The starting design is an 87-residue helical minibinder, set against a YhcH/YjgK/YiaL family protein from Mycoplasmopsis agassizii.

Target: MIIDKLSNLSRYKSIDKNFAKAVEYIEKTDLSKLGYGKFEISGSDIFLLKMEVDTYDYESSQYEVHNVYADLHISQDSDEVHFFERGELMERTKMEYDKNGDVALYELDSTRNKLQPLVGEFIFFWPGEAHAPKTTDKIRKMDKIIIKINTEKR

Starting binder: MTVRELAEEKIEEFAAELEEEEGITLSDEELPEFAEELPDYLQADGADAAILLRKKRKEEDMSEEEYERFVRIVQRALKMFARQPRQ

Computed backbone of the complex, before any changes:
């Protein structure tokens, strides 16, 4: 997991080849001008989701674990909380792994790692890391930008 | 243009592509129902899409074959309606 200023993205380009391509796209693109939808940056290897979502509150929030794609969250709301945990510490399955969504869901049994990136910051999760995004004090609408990055070699 | 407007504008083109690429024909009853649901899938992340698919399966009491068919329909739509980012 990485949390930093969006202006520092280039610091991390060496961690993965597709991550480096995603950084180059972000550096050249005004994301605020994108409409809602799914945008292919590099076929199925790198794509961007821009959405308006319903948030979870602390009682309804849940851990996600992805097997294929890493998550690069570009903060759109400074009140959004992400919980983080090592995937191997997940205990109570809420939804078994679904290959179509590349996701398994787990109950929010641990809140020891609470992260709150400000607007102008990002948070990055590797495949296998558990994260509980889209959490706010009260359920409401919120904009989200997520870049999904296939970090597996082909 | 909104995701809903795009879906409404292109739903017939989607139905033709679905038949050509997947060999799936939507019935006269299925097509308008899917057109209403499509914007929700186009705006979902992977987790929310998986939740929507499981909810749909339960609501319709789908067999495994019916569910696999529906997943193929949704996946084709997600592929066709993927946008290219502006340069």
């Amino acid at each position: 997991m990485i949390i930093d200023k969006l202006s520092n993205l280039s610091r991390y380009k060496s961690i993965d080849k597709n991550f480096a391509k995603a950084v180059e796209y972000i550096e050249k693109t005004d994301l605020s001008k994108l409409g809602y939808g799914k945008f292919e940056i590099s076929g199925s290897d790198i794509f961007l989701l821009k959405m308006e979502v319903d948030t979870y509150d602390y009682e309804s929030s849940q851990y996600e674990v992805h097997n294929v794609y890493a998550d690069l969250h570009i903060s759109q709301d400074s009140d959004e909380v992400h919980f983080f945990e090592r995937g191997e510490l997940m205990e109570r399955t809420k939804m078994e792994y679904d290959k179509n969504g590349d996701v398994a869901l787990y109950e929010l049994d641990s809140t020891r790692n609470k992260l709150q990136p400000l607007v102008g910051e990002f948070i990055f999760f590797w495949p296998g890391e558990a994260h509980a995004p889209k959490t706010t004090d009260k359920i409401r609408k919120m904009d989200k930008i997520i870049i999904k990055i296939n970090t597996e070699k082909r | 243009m909104t995701v809903r407007e795009l879906a409404e504008e292109k739903i017939e083109e989607f139905a033709a592509e679905l038949e050509e690429e997947e060999g799936i024909t939507l019935s006269d009853e299925e097509l308008p129902e899917f057109a209403e649901e499509l914007p929700d899938y186009l705006q979902a992340d992977g987790a929310d899409a998986a939740i929507l698919l499981r909810k749909k399966r339960k609501e319709e009491d789908m067999s495994e074959e019916e569910y696999e068919r529906f997943v193929r329909i949704v996946q084709r739509a997600l592929k066709m309606f993927a946008r290219q980012p502006r340069q």

The binder sits on two patches. At one, its Asp45 and Asp48 form salt bridges with target Lys134, while its third helix lies against Glu64, Met95, Asp98, Val103 and Leu105. At the other, its tail runs along the target strand around Lys38 and Phe39, held by backbone hydrogen bonds.

All structures and binding outcomes here are computed, not measured. Each candidate is built on the running best, and its mutations are kept only if predicted binding improves.

## Candidate 1: V3L/A47G/L53F

Binder Ala47 rests against target Glu64 and Val103; Val3 and Leu53 make no steady contact. In predicted binding, the advantage goes to the running best. The variant has no reliable placement. Glycine removes a packing methyl and loosens helices, a plausible cause, though the other mutations may contribute.

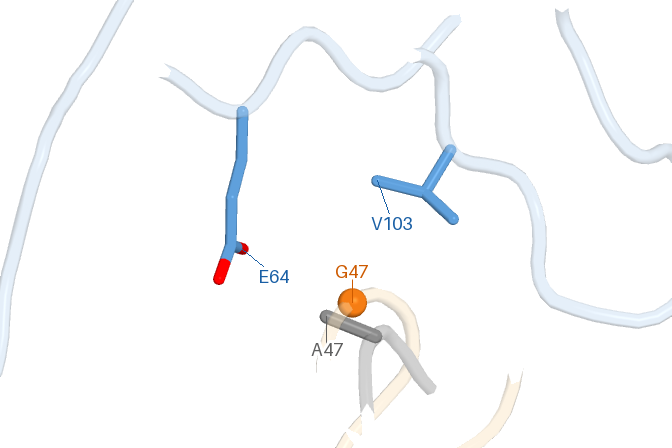
A47G beside target Glu64 and Val103, with the old side chain gray, the new one orange and target residues blue. These views use one predicted model apiece and draw its polar contacts as dashes; the text goes by what most predictions agree on, which may be fewer bonds.

## Candidate 2: L42V/A50K

Binder Ala50 touches target Asp98, while Leu42 has no lasting contact. The pair is expected to lower affinity sharply, and no dependable pose emerges. Lysine might seem to suit an aspartate neighbour, but may be too long here; L42V could also disturb the binder's second helix.

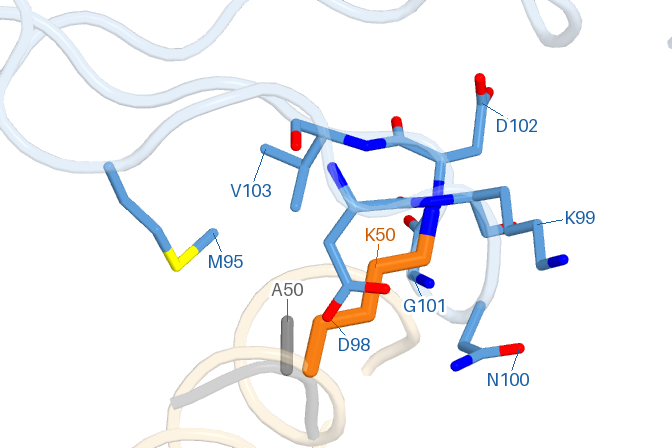
A50K laid onto the earlier pose, near target Met95, Asp98 and Val103.

## Candidate 3: Q75K/A82G

Binder Gln75 grazes target Asn100, and Ala82 grazes Lys38. The variant's predicted binding underperforms the running best. Its position is uncertain, and such faint original contacts explain little, though glycine may leave the tail too flexible.

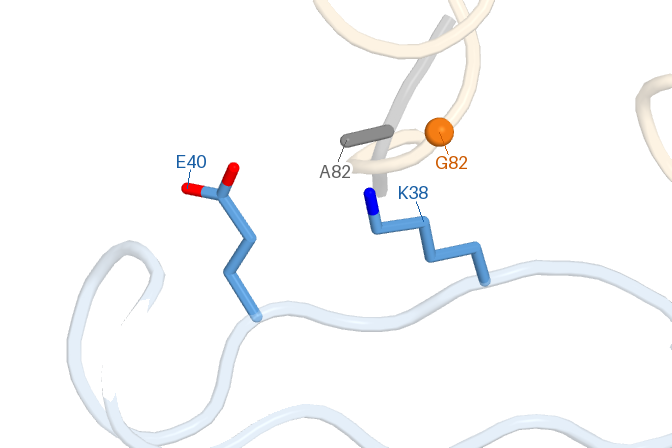
A82G laid onto the earlier pose, near target Lys38 and Glu40.

## Candidate 4: A50V/Q84W

Binder Ala50 contacts target Asp98, and Gln84 brushes Phe39 and Glu40. Modelled binding favors the variant, which becomes the running best. Val50 reaches target Met95 and Val103 as well as Asp98. Trp84 lies against Tyr36 and Gly37, with a backbone hydrogen bond to Tyr36. Both add nonpolar contact, so either could be responsible.

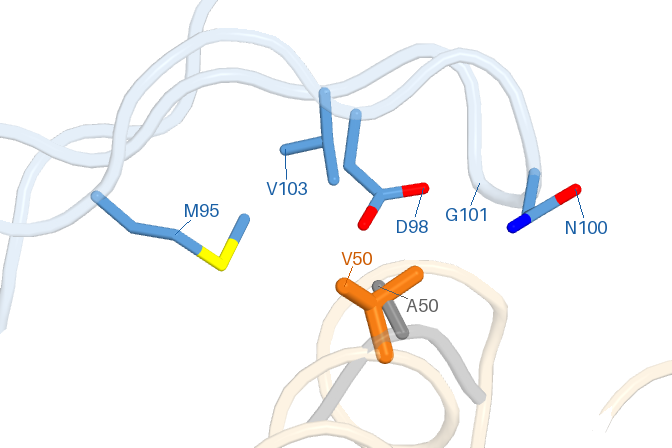
A50V among target Met95, Asp98 and Val103.

## Candidate 5: G46S/D48Y

Binder Gly46 just meets target Gly101, while Asp48 hydrogen-bonds to Tyr56 and pairs with Lys134. These mutations are expected to weaken binding greatly. No convincing pose remains. Tyrosine cannot keep the salt bridge, a likely cost, and serine may also crowd the helix start.

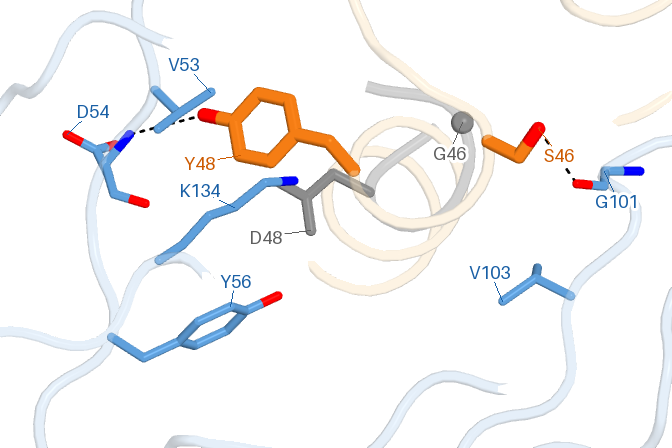
D48Y and G46S near target Tyr56, Gly101 and Lys134.

## Candidate 6: Q43A/R83E/W84Q

Binder Gln43 skims target residues Met51 to Val53. Arg83 lies on Phe39 and hydrogen-bonds to the Lys38 backbone, and Trp84 contacts Tyr36 and Gly37. Predicted binding falls far below the running best, with no settled pose. Glutamate may cover Phe39 poorly and repel target Glu40, but the three mutations cannot be separated.

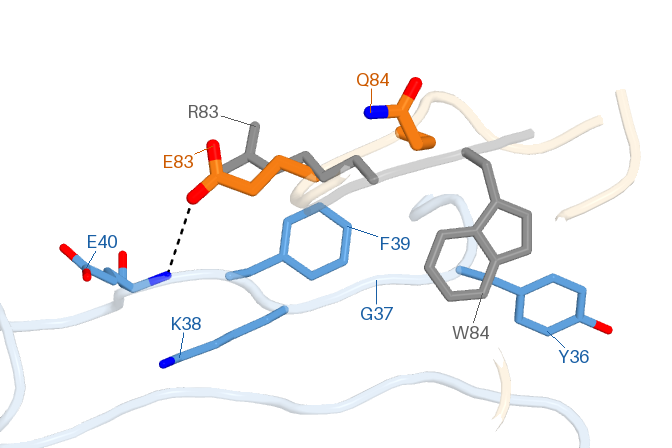
R83E and W84Q along target Tyr36 to Glu40.

## Candidate 7: R54T/A82H

Binder Arg54 lies against target Met95 and forms a salt bridge with Asp98; Ala82 shares a backbone hydrogen bond with Lys38. The running best holds a large predicted advantage. The variant cannot be placed reliably. Threonine lacks arginine's reach and charge, and histidine may sit awkwardly against the strand.

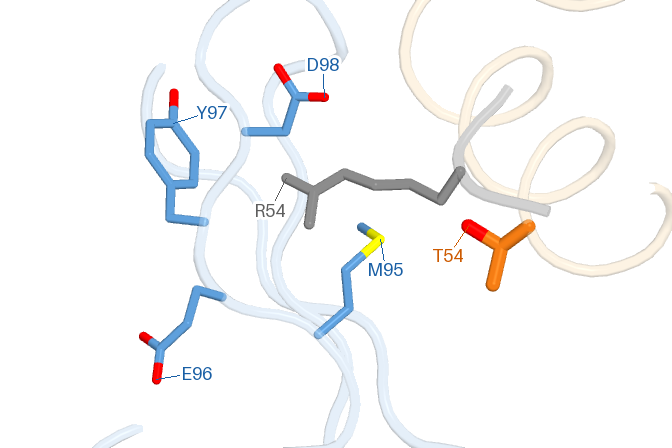
R54T near target Met95 and Asp98.

## Candidate 8: W84F/Q87Y

Binder Trp84 contacts target Tyr36 and Gly37, and Gln87 brushes Tyr36. The mutations are expected to leave affinity about the same, so neither is kept. Phe84 only grazes target Phe39, and Tyr87 grazes Lys33 and Leu34. The tryptophan's contacts therefore look dispensable.

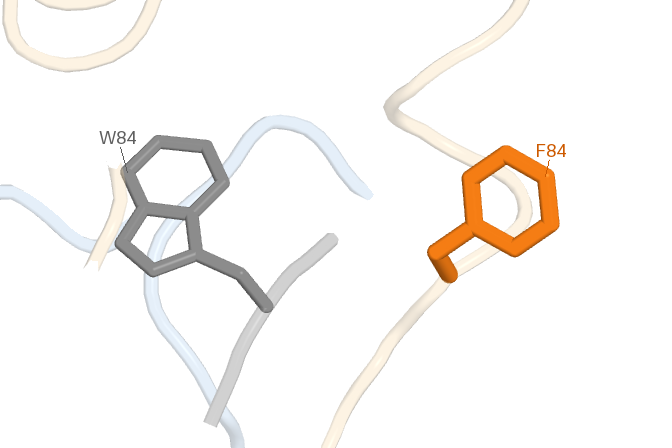
W84F, with the old binder laid onto the new pose and no target residue close enough to draw.

## Candidate 9: R54Y

This mutation alone replaces the binder arginine that contacts target Met95 and Asp98. Modelled binding underperforms the running best. Tyr54 packs against Lys94, Met95 and Leu105 and hydrogen-bonds to the Lys94 backbone, but the pose shifts, and binder Asp45 loses its salt bridge to Lys134. The extra packing apparently cannot repay two lost charge pairs.

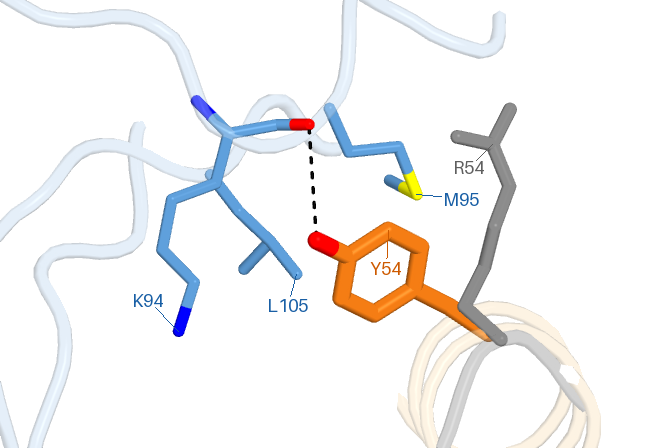
R54Y beside target Lys94, Met95 and Leu105, with the old binder laid onto the new pose.

## Candidate 10: A44Q/Y67F

Binder Ala44 lightly touches target Met51, as Tyr67 does Asp98. Prediction strongly favors the running best and gives the variant no trustworthy pose. Glutamine may be too large for the turn before the third helix, though losing the tyrosine hydroxyl could also matter.

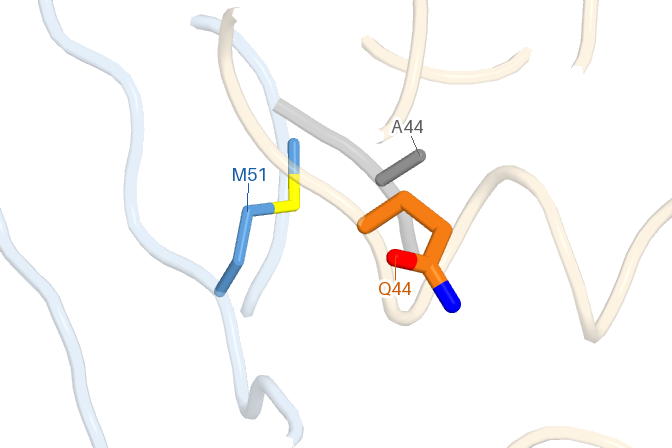
A44Q next to target Met51.

## Candidate 11: A44L

Here only binder Ala44, at the edge of target Met51, changes. Leucine is expected to lower affinity steeply, and the pose becomes uncertain. A nonpolar side chain should suit methionine, so together with the glutamine result this suggests a shortage of room.

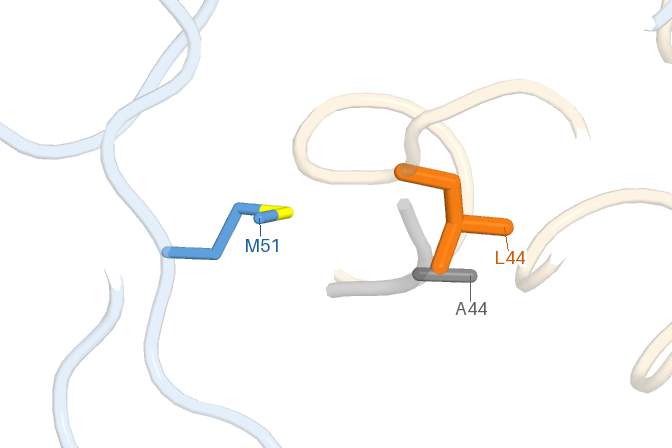
A44L next to target Met51.

## Candidate 12: R54Q/Q87Y

Binder Arg54 contacts target Met95 and Asp98, while Gln87 skims Tyr36. Computed binding trails the running best. Gln54 hydrogen-bonds to Asp98 and Tyr87 rests on Lys33 and Leu34, but the pose moves and binder Ala47 leaves Val103. Since Q87Y was part of an earlier tie, the likelier cause is that neutral glutamine only partly replaces arginine.

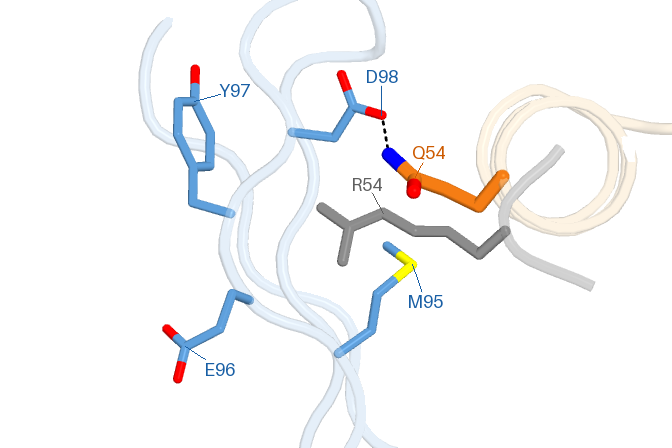
R54Q near target Met95 and Asp98.

## Candidate 13: A47P

Binder Ala47 sits against target Glu64 and Val103. The predicted advantage lies heavily with the running best, and no credible pose is found. Proline's ring may crowd this contact or distort the backbone. With the glycine result, this suggests alanine fits closely.

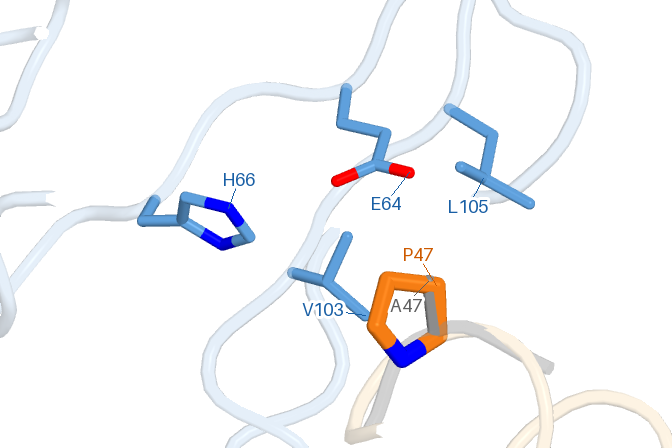
A47P near target Glu64, His66, Val103 and Leu105.

## Candidate 14: A82V/R86A

Binder Ala82 makes a backbone hydrogen bond with target Lys38. Arg86 touches Tyr36 and pairs with Asp143, but also lies near positively charged Lys50. The mutations are expected to raise affinity, and both carry forward. Val82 packs against target Lys38 and Glu40, Ala86 grazes Leu34, and binder Gln43 gains contact with Tyr36. Valine's liking for extended backbones may help, as may relief of the repulsion.

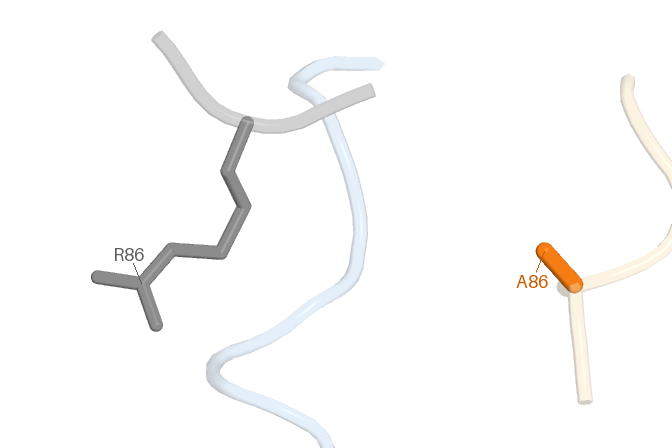
R86A, with the old binder laid onto the new pose and no target residue close enough to draw.

## Candidate 15: Q43L/K79D/R83M

Binder Gln43 touches target Tyr36 and hydrogen-bonds to the Glu52 backbone; Lys79 has no steady partner. Arg83 lies on Phe39, its backbone bonded to Lys38. Predicted binding outperforms the running best, and all three mutations are kept.

Met83 retains that backbone bond and covers target Gly37, Lys38 and Phe39. Leu43 stays on Tyr36, Asp79 brushes Lys38 and Glu40, and the backbone of binder Leu78 gains a hydrogen bond to Lys38. Better nonpolar coverage and less positive charge near Lys38 are both plausible reasons.

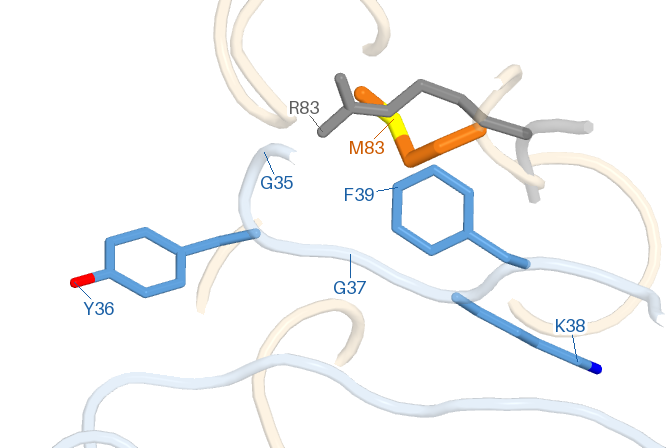
R83M along target Gly37, Lys38 and Phe39.

## Candidate 16: A44D/M83Y

Binder Ala44 grazes target Leu49 and Met51, while Met83 spans Gly37 to Phe39. The running best wins the predicted comparison by a wide margin, and the variant lacks a reliable pose. Aspartate again enlarges position 44 and puts charge beside nonpolar residues, so the tyrosine's own effect is unclear.

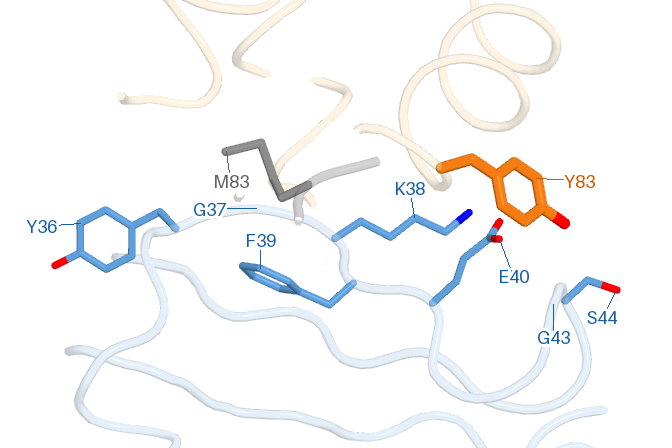
M83Y laid onto the earlier pose, along target Tyr36 to Glu40.

## Candidate 17: W84Q

Binder Trp84 now only brushes target Phe39. Restoring glutamine is expected to raise affinity, and the variant becomes the running best. Gln84 touches Phe39 just as lightly, but binder Val82 gains contact with Phe39, and Pro85 with Leu34. Shedding an underused ring may let the tail settle. This hints that Val50 drove candidate 4's gain, although the surroundings have since changed.

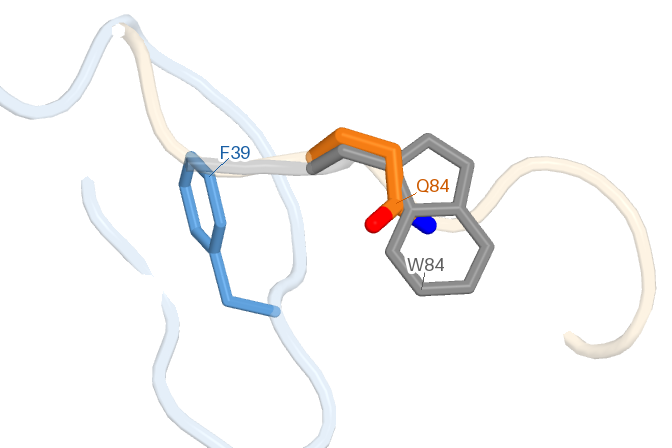
W84Q near target Phe39.

## What this target wants

Candidate 17 is the overall best. It carries Q43L/A50V/K79D/A82V/R83M/R86A and is predicted to bind far better than the start, with a confidently modelled interface.

Final binder: MTVRELAEEKIEEFAAELEEEEGITLSDEELPEFAEELPDYLLADGADAVILLRKKRKEEDMSEEEYERFVRIVQRALDMFVMQPAQ

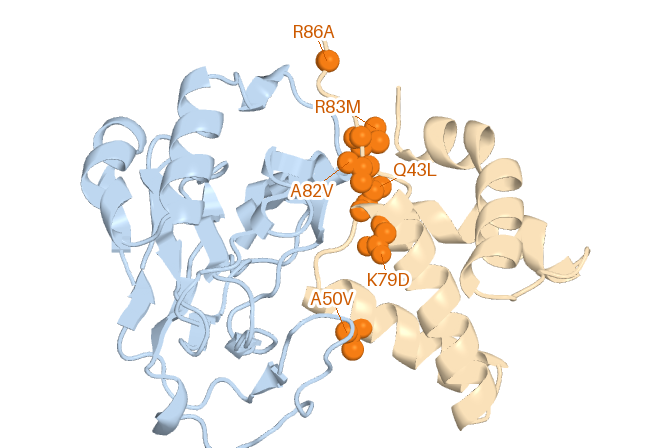
The final complex, with the target pale blue, the binder pale orange and side chains that differ from the start as orange spheres.

At the helical patch, the predictions favor acidic binder residues at 45 and 48 facing target Lys134, and arginine at 54 reaching Met95 and Asp98. Close packing appears to suit alanine at 44 and 47, with valine at 50 against Met95.

At the strand, they favor backbone hydrogen bonding to target Lys38 and moderate nonpolar side chains: binder Val82, Met83 and Pro85 around Phe39, and Leu43 on Tyr36. Position 84 needs no aromatic ring.

They disfavor enlarging position 44, proline at 47 and tyrosine at 54. Less certainly, because these changes came with others, they argue against glycine at 47, losing Asp48, lysine at 50 and glutamate at 83.